# Designing a nanobody against a zinc ribbon protein

The target is a zinc ribbon domain-containing protein from Actinomycetes.

Target sequence: MAERGRSYRYVGPIELKAAVRPGDGGRRIGSAADFDGWITEQSAAELAEPFTFVVGMGGVLRLAPRRSEHVACAGGDMVRSAGEISFMREADRWTVSEVSNQSTGYCPDVTSRAEVARALDAAELQRPSGFTHEVVFRRCPDCQERNIVREDDFVCVFCGSDLPAAWNVDPTT

Starting nanobody, numbered sequentially along the chain: QLQLVESGGGLVQAGGSMRLSCAASRNIIGYMMGWHRQAPGKQRELVAKIEGGDTDYADSVKGRFTISRDNTKNTVYLQMNSLKVEDTAVYYCAAANPRYLEAYWGQGTQVTVSS

Every structure and binding outcome here comes from computational prediction rather than measurement.

## 1. Tyrosine 100 to phenylalanine

Problem: Tyr100, in the binder's CDR3 loop, only grazes the target's Pro13 and Thr104. Would you call a swap to phenylalanine a gain or a loss for binding?

Solution: Seemingly neither; the prediction is a wash, and the starting design remains the incumbent. Phe100 brushes Thr104, while binder Arg99 gains contact with Pro13. The tyrosine hydroxyl probably contributes little.

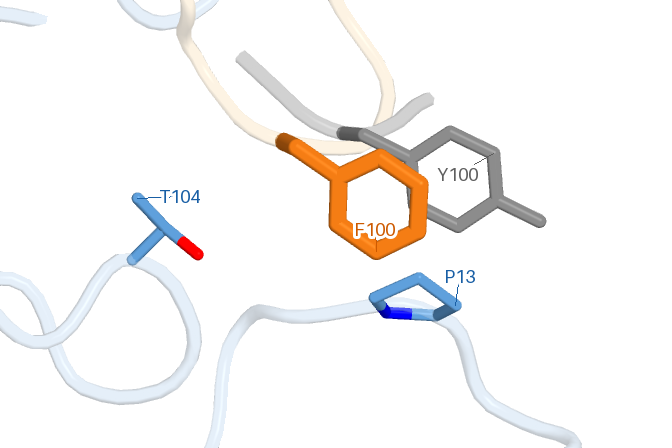
Tyrosine 100 to phenylalanine near target Pro13 and Thr104, with the old side chain gray, the new one orange and target residues blue. The close-ups each come from a single predicted structure, whose polar contacts are dashed; the text goes by what most predictions agree on, which may be fewer bonds.

## 2. Leucine 101 to asparagine

Problem: The binder's Leu101, also in CDR3, rests against target Thr104, Phe137 and Arg146. Does the asparagine mutant retain, exceed or fall short of the incumbent's binding?

Solution: It is predicted to fall short. No reliable pose emerges, so there are no contacts to explain the loss, though a polar amide may be a poor substitute for leucine's hydrocarbon.

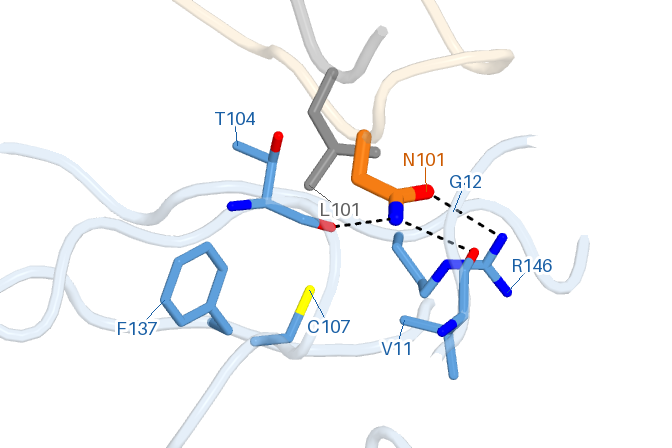
Leucine 101 to asparagine, with target Thr104, Phe137 and Arg146.

## 3. Methionine 32 to threonine

Problem: Met32, in the binder's CDR1, lies against target Phe158. What is the net effect of swapping it for threonine?

Solution: A net loss in predicted binding. The mutant cannot be placed on the target with confidence, so we can only guess that short, branched threonine fails to reach the aromatic ring.

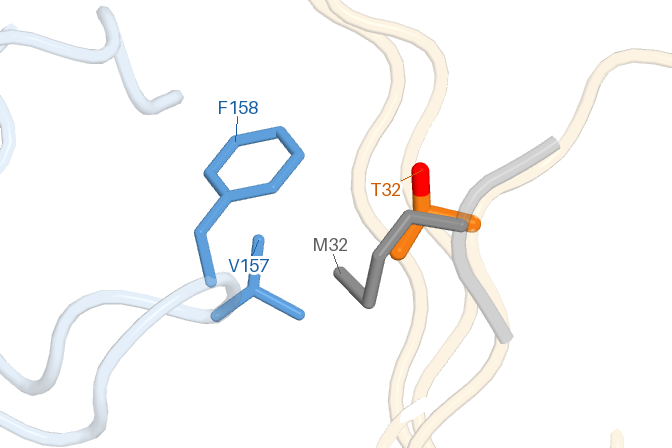
Methionine 32 to threonine, with target Val157 and Phe158.

## 4. Alanine 103 to glutamine

Problem: Ala103, in the binder's CDR3, touches target Val157 and hydrogen-bonds through its own backbone to target Arg150. Is glutamine a gain or a loss, in your view?

Solution: A large predicted gain, and this mutant becomes the incumbent. Gln103 keeps the Val157 contact and trades the Arg150 bond for one to the backbone of target Ile148. Binder Arg99 also gains contact with target Pro13 and a backbone hydrogen bond to target Arg146. The long amide side chain plausibly fastens the loop to this target strand.

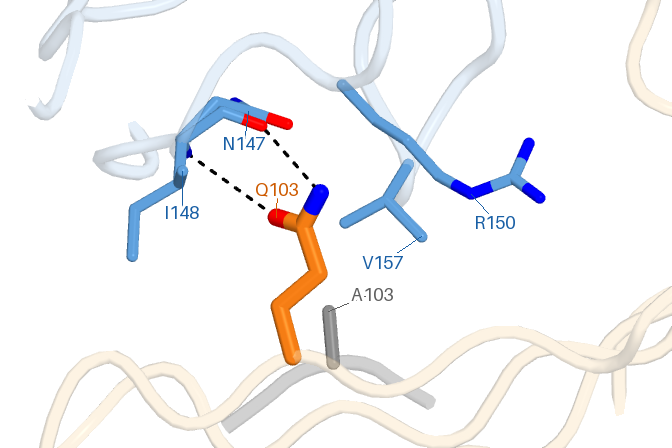
Alanine 103 to glutamine, with target Ile148, Arg150 and Val157.

## 5. Leucine 101 to arginine

Problem: Binder Leu101 now nestles among target Thr104, Phe137, Arg146, Asn147 and Ile148. Does the arginine mutant match, exceed or fall short of the new incumbent?

Solution: Its predicted binding falls far short. There is no trustworthy pose to inspect, but a long, positive side chain probably suits neither the ring of Phe137 nor the like charge of Arg146.

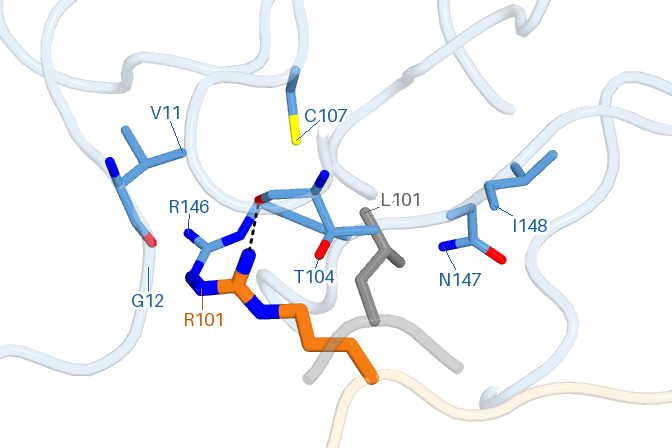
Leucine 101 to arginine, with target Thr104, Arg146, Asn147 and Ile148.

## 6. Glutamine 103 to leucine

Problem: Binder Gln103 hydrogen-bonds to the target's Ile148 backbone and leans on its Val157. What is the net effect of putting leucine here?

Solution: A large net loss in computed binding. Leu103 touches target Val157 and Phe158, but the hydrogen bond is gone and the binder sits differently. Hydrophobic contact apparently cannot replace that polar anchor.

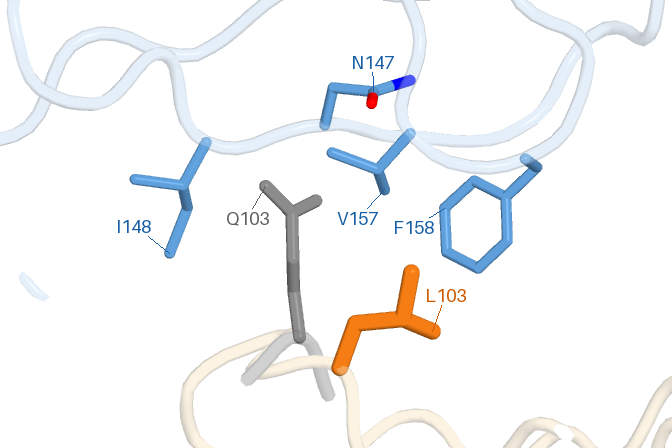
Glutamine 103 to leucine, with target Ile148, Val157 and Phe158.

## 7. Leucine 101 to serine

Problem: Return to binder Leu101, which contacts target Thr104, Phe137 and the strand from Arg146 to Ile148. Would you expect a gain or a loss from serine?

Solution: A large loss, by the prediction. Ser101 touches Thr104 and hydrogen-bonds to Arg146, but the remaining packing disappears, as does binder Arg99's backbone bond to Arg146. Serine seems too small and polar to fill leucine's place.

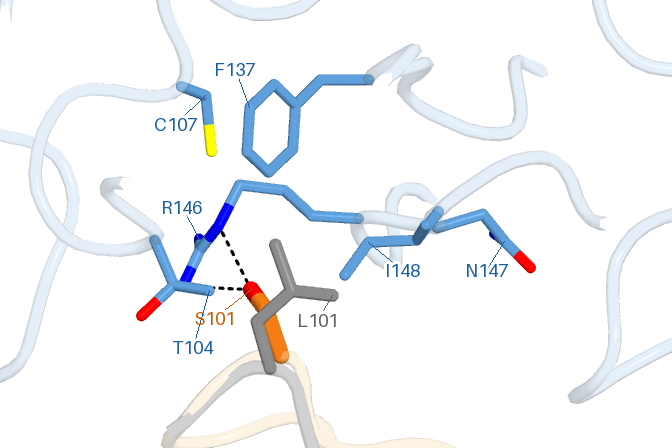
Leucine 101 to serine, with target Thr104, Phe137 and Arg146.

## 8. Methionine 32 to tyrosine

Problem: Binder Met32 still rests on target Phe158. Does a tyrosine mutant retain, exceed or fall short of the incumbent's binding?

Solution: It is predicted to retain it, and the incumbent stays. Tyr32 meets the same ring, suggesting that either a flexible chain or an aromatic group serves if it has enough reach.

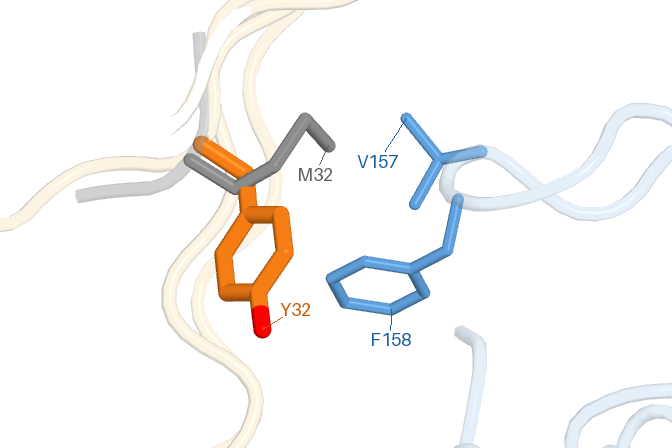
Methionine 32 to tyrosine, with target Val157 and Phe158.

## 9. Glutamine 103 to histidine

Problem: Binder Gln103 links the target's Ile148 backbone and Val157. What is the net effect of a swap to histidine, which can also form hydrogen bonds?

Solution: A large net loss in modelled binding. His103 presses against target Asn147, Val157 and Phe158 without bonding to Ile148. Its rigid ring probably cannot place a polar atom where glutamine does.

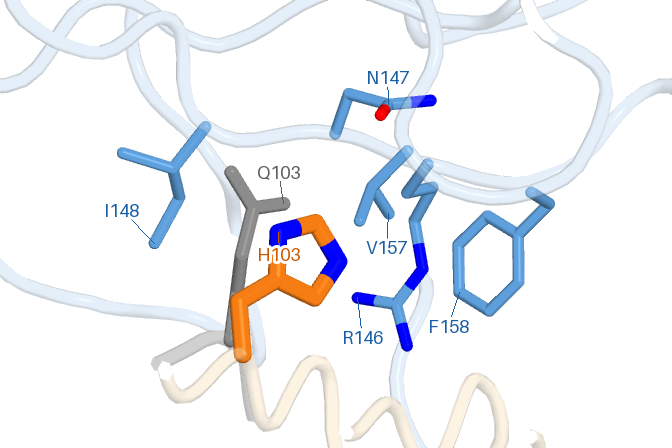
Glutamine 103 to histidine, with target Asn147, Ile148, Val157 and Phe158.

## 10. Glutamine 103 to asparagine

Problem: Suppose binder Gln103, bonded to target Ile148 and touching target Val157, is shortened by one carbon to asparagine. Is that a gain or a loss?

Solution: A predicted loss, though milder than with leucine or histidine. Asn103 keeps both contacts and adds a backbone bond to target Arg150, yet binder Arg99 loses its backbone bond to target Arg146. Reaching Ile148 with a shorter side chain may pull the loop out of position.

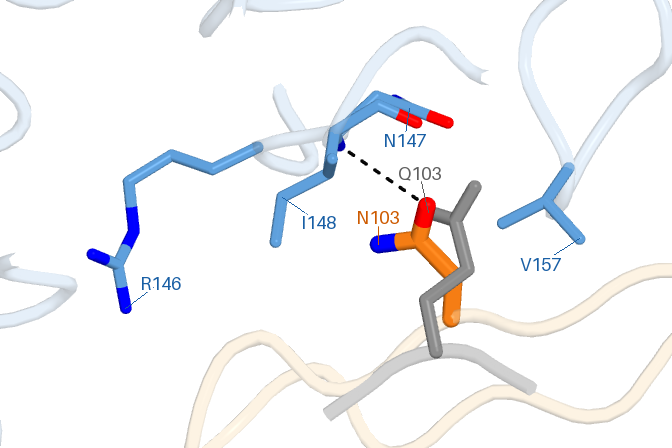
Glutamine 103 to asparagine, with target Arg146, Ile148 and Val157.

## 11. Arginine 99 to histidine

Problem: Arg99, in the binder's CDR3, has a salt bridge to the target's Glu15, contact with its Pro13 and a backbone bond to its Arg146. Does the histidine mutant match, exceed or fall short of the incumbent?

Solution: It exceeds it in predicted binding and takes over, carrying Gln103 along. His99 replaces the salt bridge with a hydrogen bond to Glu15 and keeps the other contacts, while binder Met32 gains contact with target Val157. A compact polar ring may satisfy Glu15 while giving up less freedom of motion than arginine.

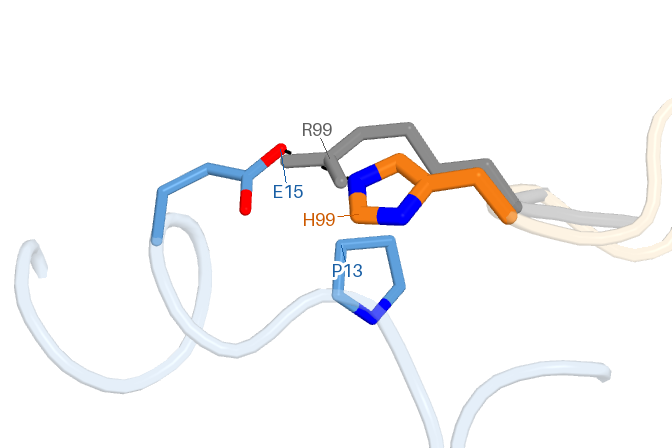
Arginine 99 to histidine, with target Pro13 and Glu15.

## 12. Proline 98 to arginine

Problem: Next door in CDR3, binder Pro98 sits against target Glu145 and Phe158, its backbone bonded to target Arg146. What is the net effect of arginine here?

Solution: A net gain in predicted binding, so Arg98 joins His99 and Gln103 in the incumbent. It preserves proline's contacts and adds a salt bridge to Glu145. That charge pairing likely outweighs the loss of binder Met32's contact with target Val157.

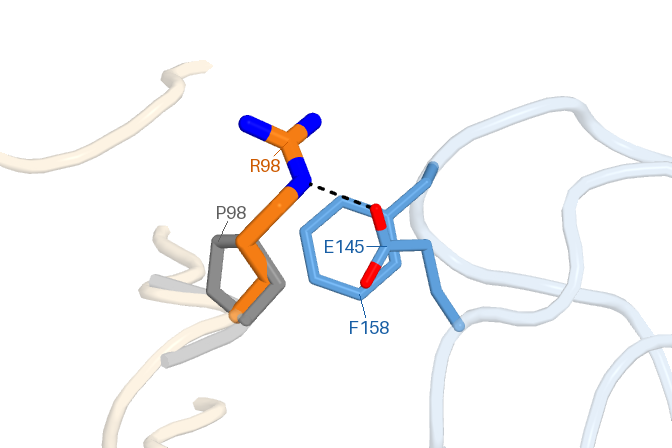
Proline 98 to arginine, with target Glu145 and Phe158.

## 13. Arginine 98 to histidine

Problem: Binder Arg98 pairs with the target's Glu145, touches its Phe158 and makes a backbone bond to its Arg146. Would you judge histidine a gain or a loss?

Solution: Seemingly a loss, as modelled. His98 still touches Glu145 and Phe158, but a hydrogen bond replaces the salt bridge and the Arg146 bond disappears. This position appears to prefer arginine's length and dependable charge.

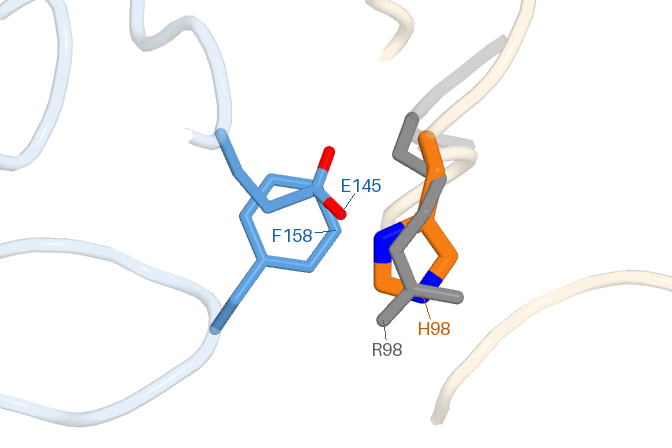
Arginine 98 to histidine, with target Glu145 and Phe158.

## 14. Arginine 98 to valine

Problem: Besides its polar bonds, binder Arg98 offers packing surface to target Glu145 and Phe158. Does the valine mutant retain, exceed or fall short of the incumbent's binding?

Solution: It is computed to fall far short. Val98 touches both residues but has neither the salt bridge nor the backbone bond to target Arg146, and binder Leu101 loses contact with target Ile148. Since proline keeps that backbone bond without a charge, valine's branching may also disturb the loop.

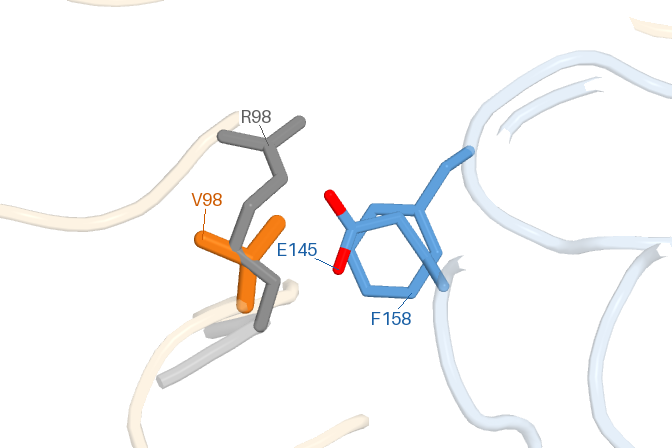
Arginine 98 to valine, with target Glu145 and Phe158.

## 15. Histidine 99 to phenylalanine

Problem: Binder His99 rests on target Pro13 and hydrogen-bonds to target Glu15 and, through its backbone, Arg146. What is the net effect of a swap to phenylalanine?

Solution: A net loss in expected binding. Phe99 keeps the Pro13 contact but neither hydrogen bond. A ring alone seems insufficient, as both histidine and arginine offer Glu15 a polar partner.

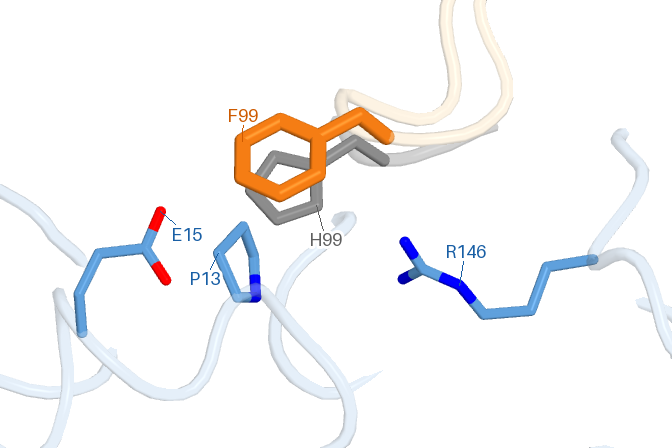
Histidine 99 to phenylalanine, with target Pro13, Glu15 and Arg146.

## What this target wants from a binder

The best design combines alanine 103 to glutamine, arginine 99 to histidine and proline 98 to arginine. It is predicted to bind far better than the start, with a confidently modelled interface.

Final sequence: QLQLVESGGGLVQAGGSMRLSCAASRNIIGYMMGWHRQAPGKQRELVAKIEGGDTDYADSVKGRFTISRDNTKNTVYLQMNSLKVEDTAVYYCAAANRHYLEQYWGQGTQVTVSS

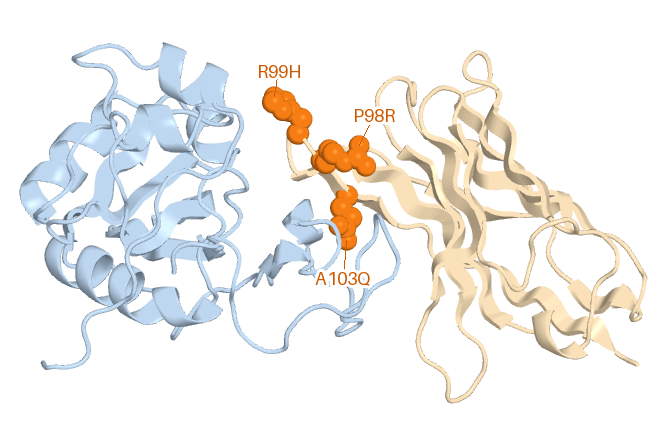
The final complex, with the target pale blue, the binder pale orange and side chains that differ from the start as orange spheres.

The predictions favor a CDR3 fitted along the target strand from Glu145 to Ile148. On the binder, they prefer a long, positive side chain at 98 for target Glu145, a compact hydrogen-bonding ring at 99 for target Glu15, hydrophobic leucine at 101, and glutamine at 103 to reach the target's Ile148 backbone. Position 100 tolerates losing its hydroxyl.

The target loop around Val157 and Phe158 supplies another contact surface, where methionine and tyrosine serve about equally at binder position 32. Binder His36, Lys49, Ala96 and Trp105 also meet this loop, though no mutant tests them.

The predictions disfavor polar or charged replacements at 101, threonine at 32, histidine or valine at 98, a nonpolar ring at 99, and shortening or removing the amide side chain at 103. They also favor preserving CDR3's backbone bonds to target Arg146, which several losing mutants give up even while making new contacts.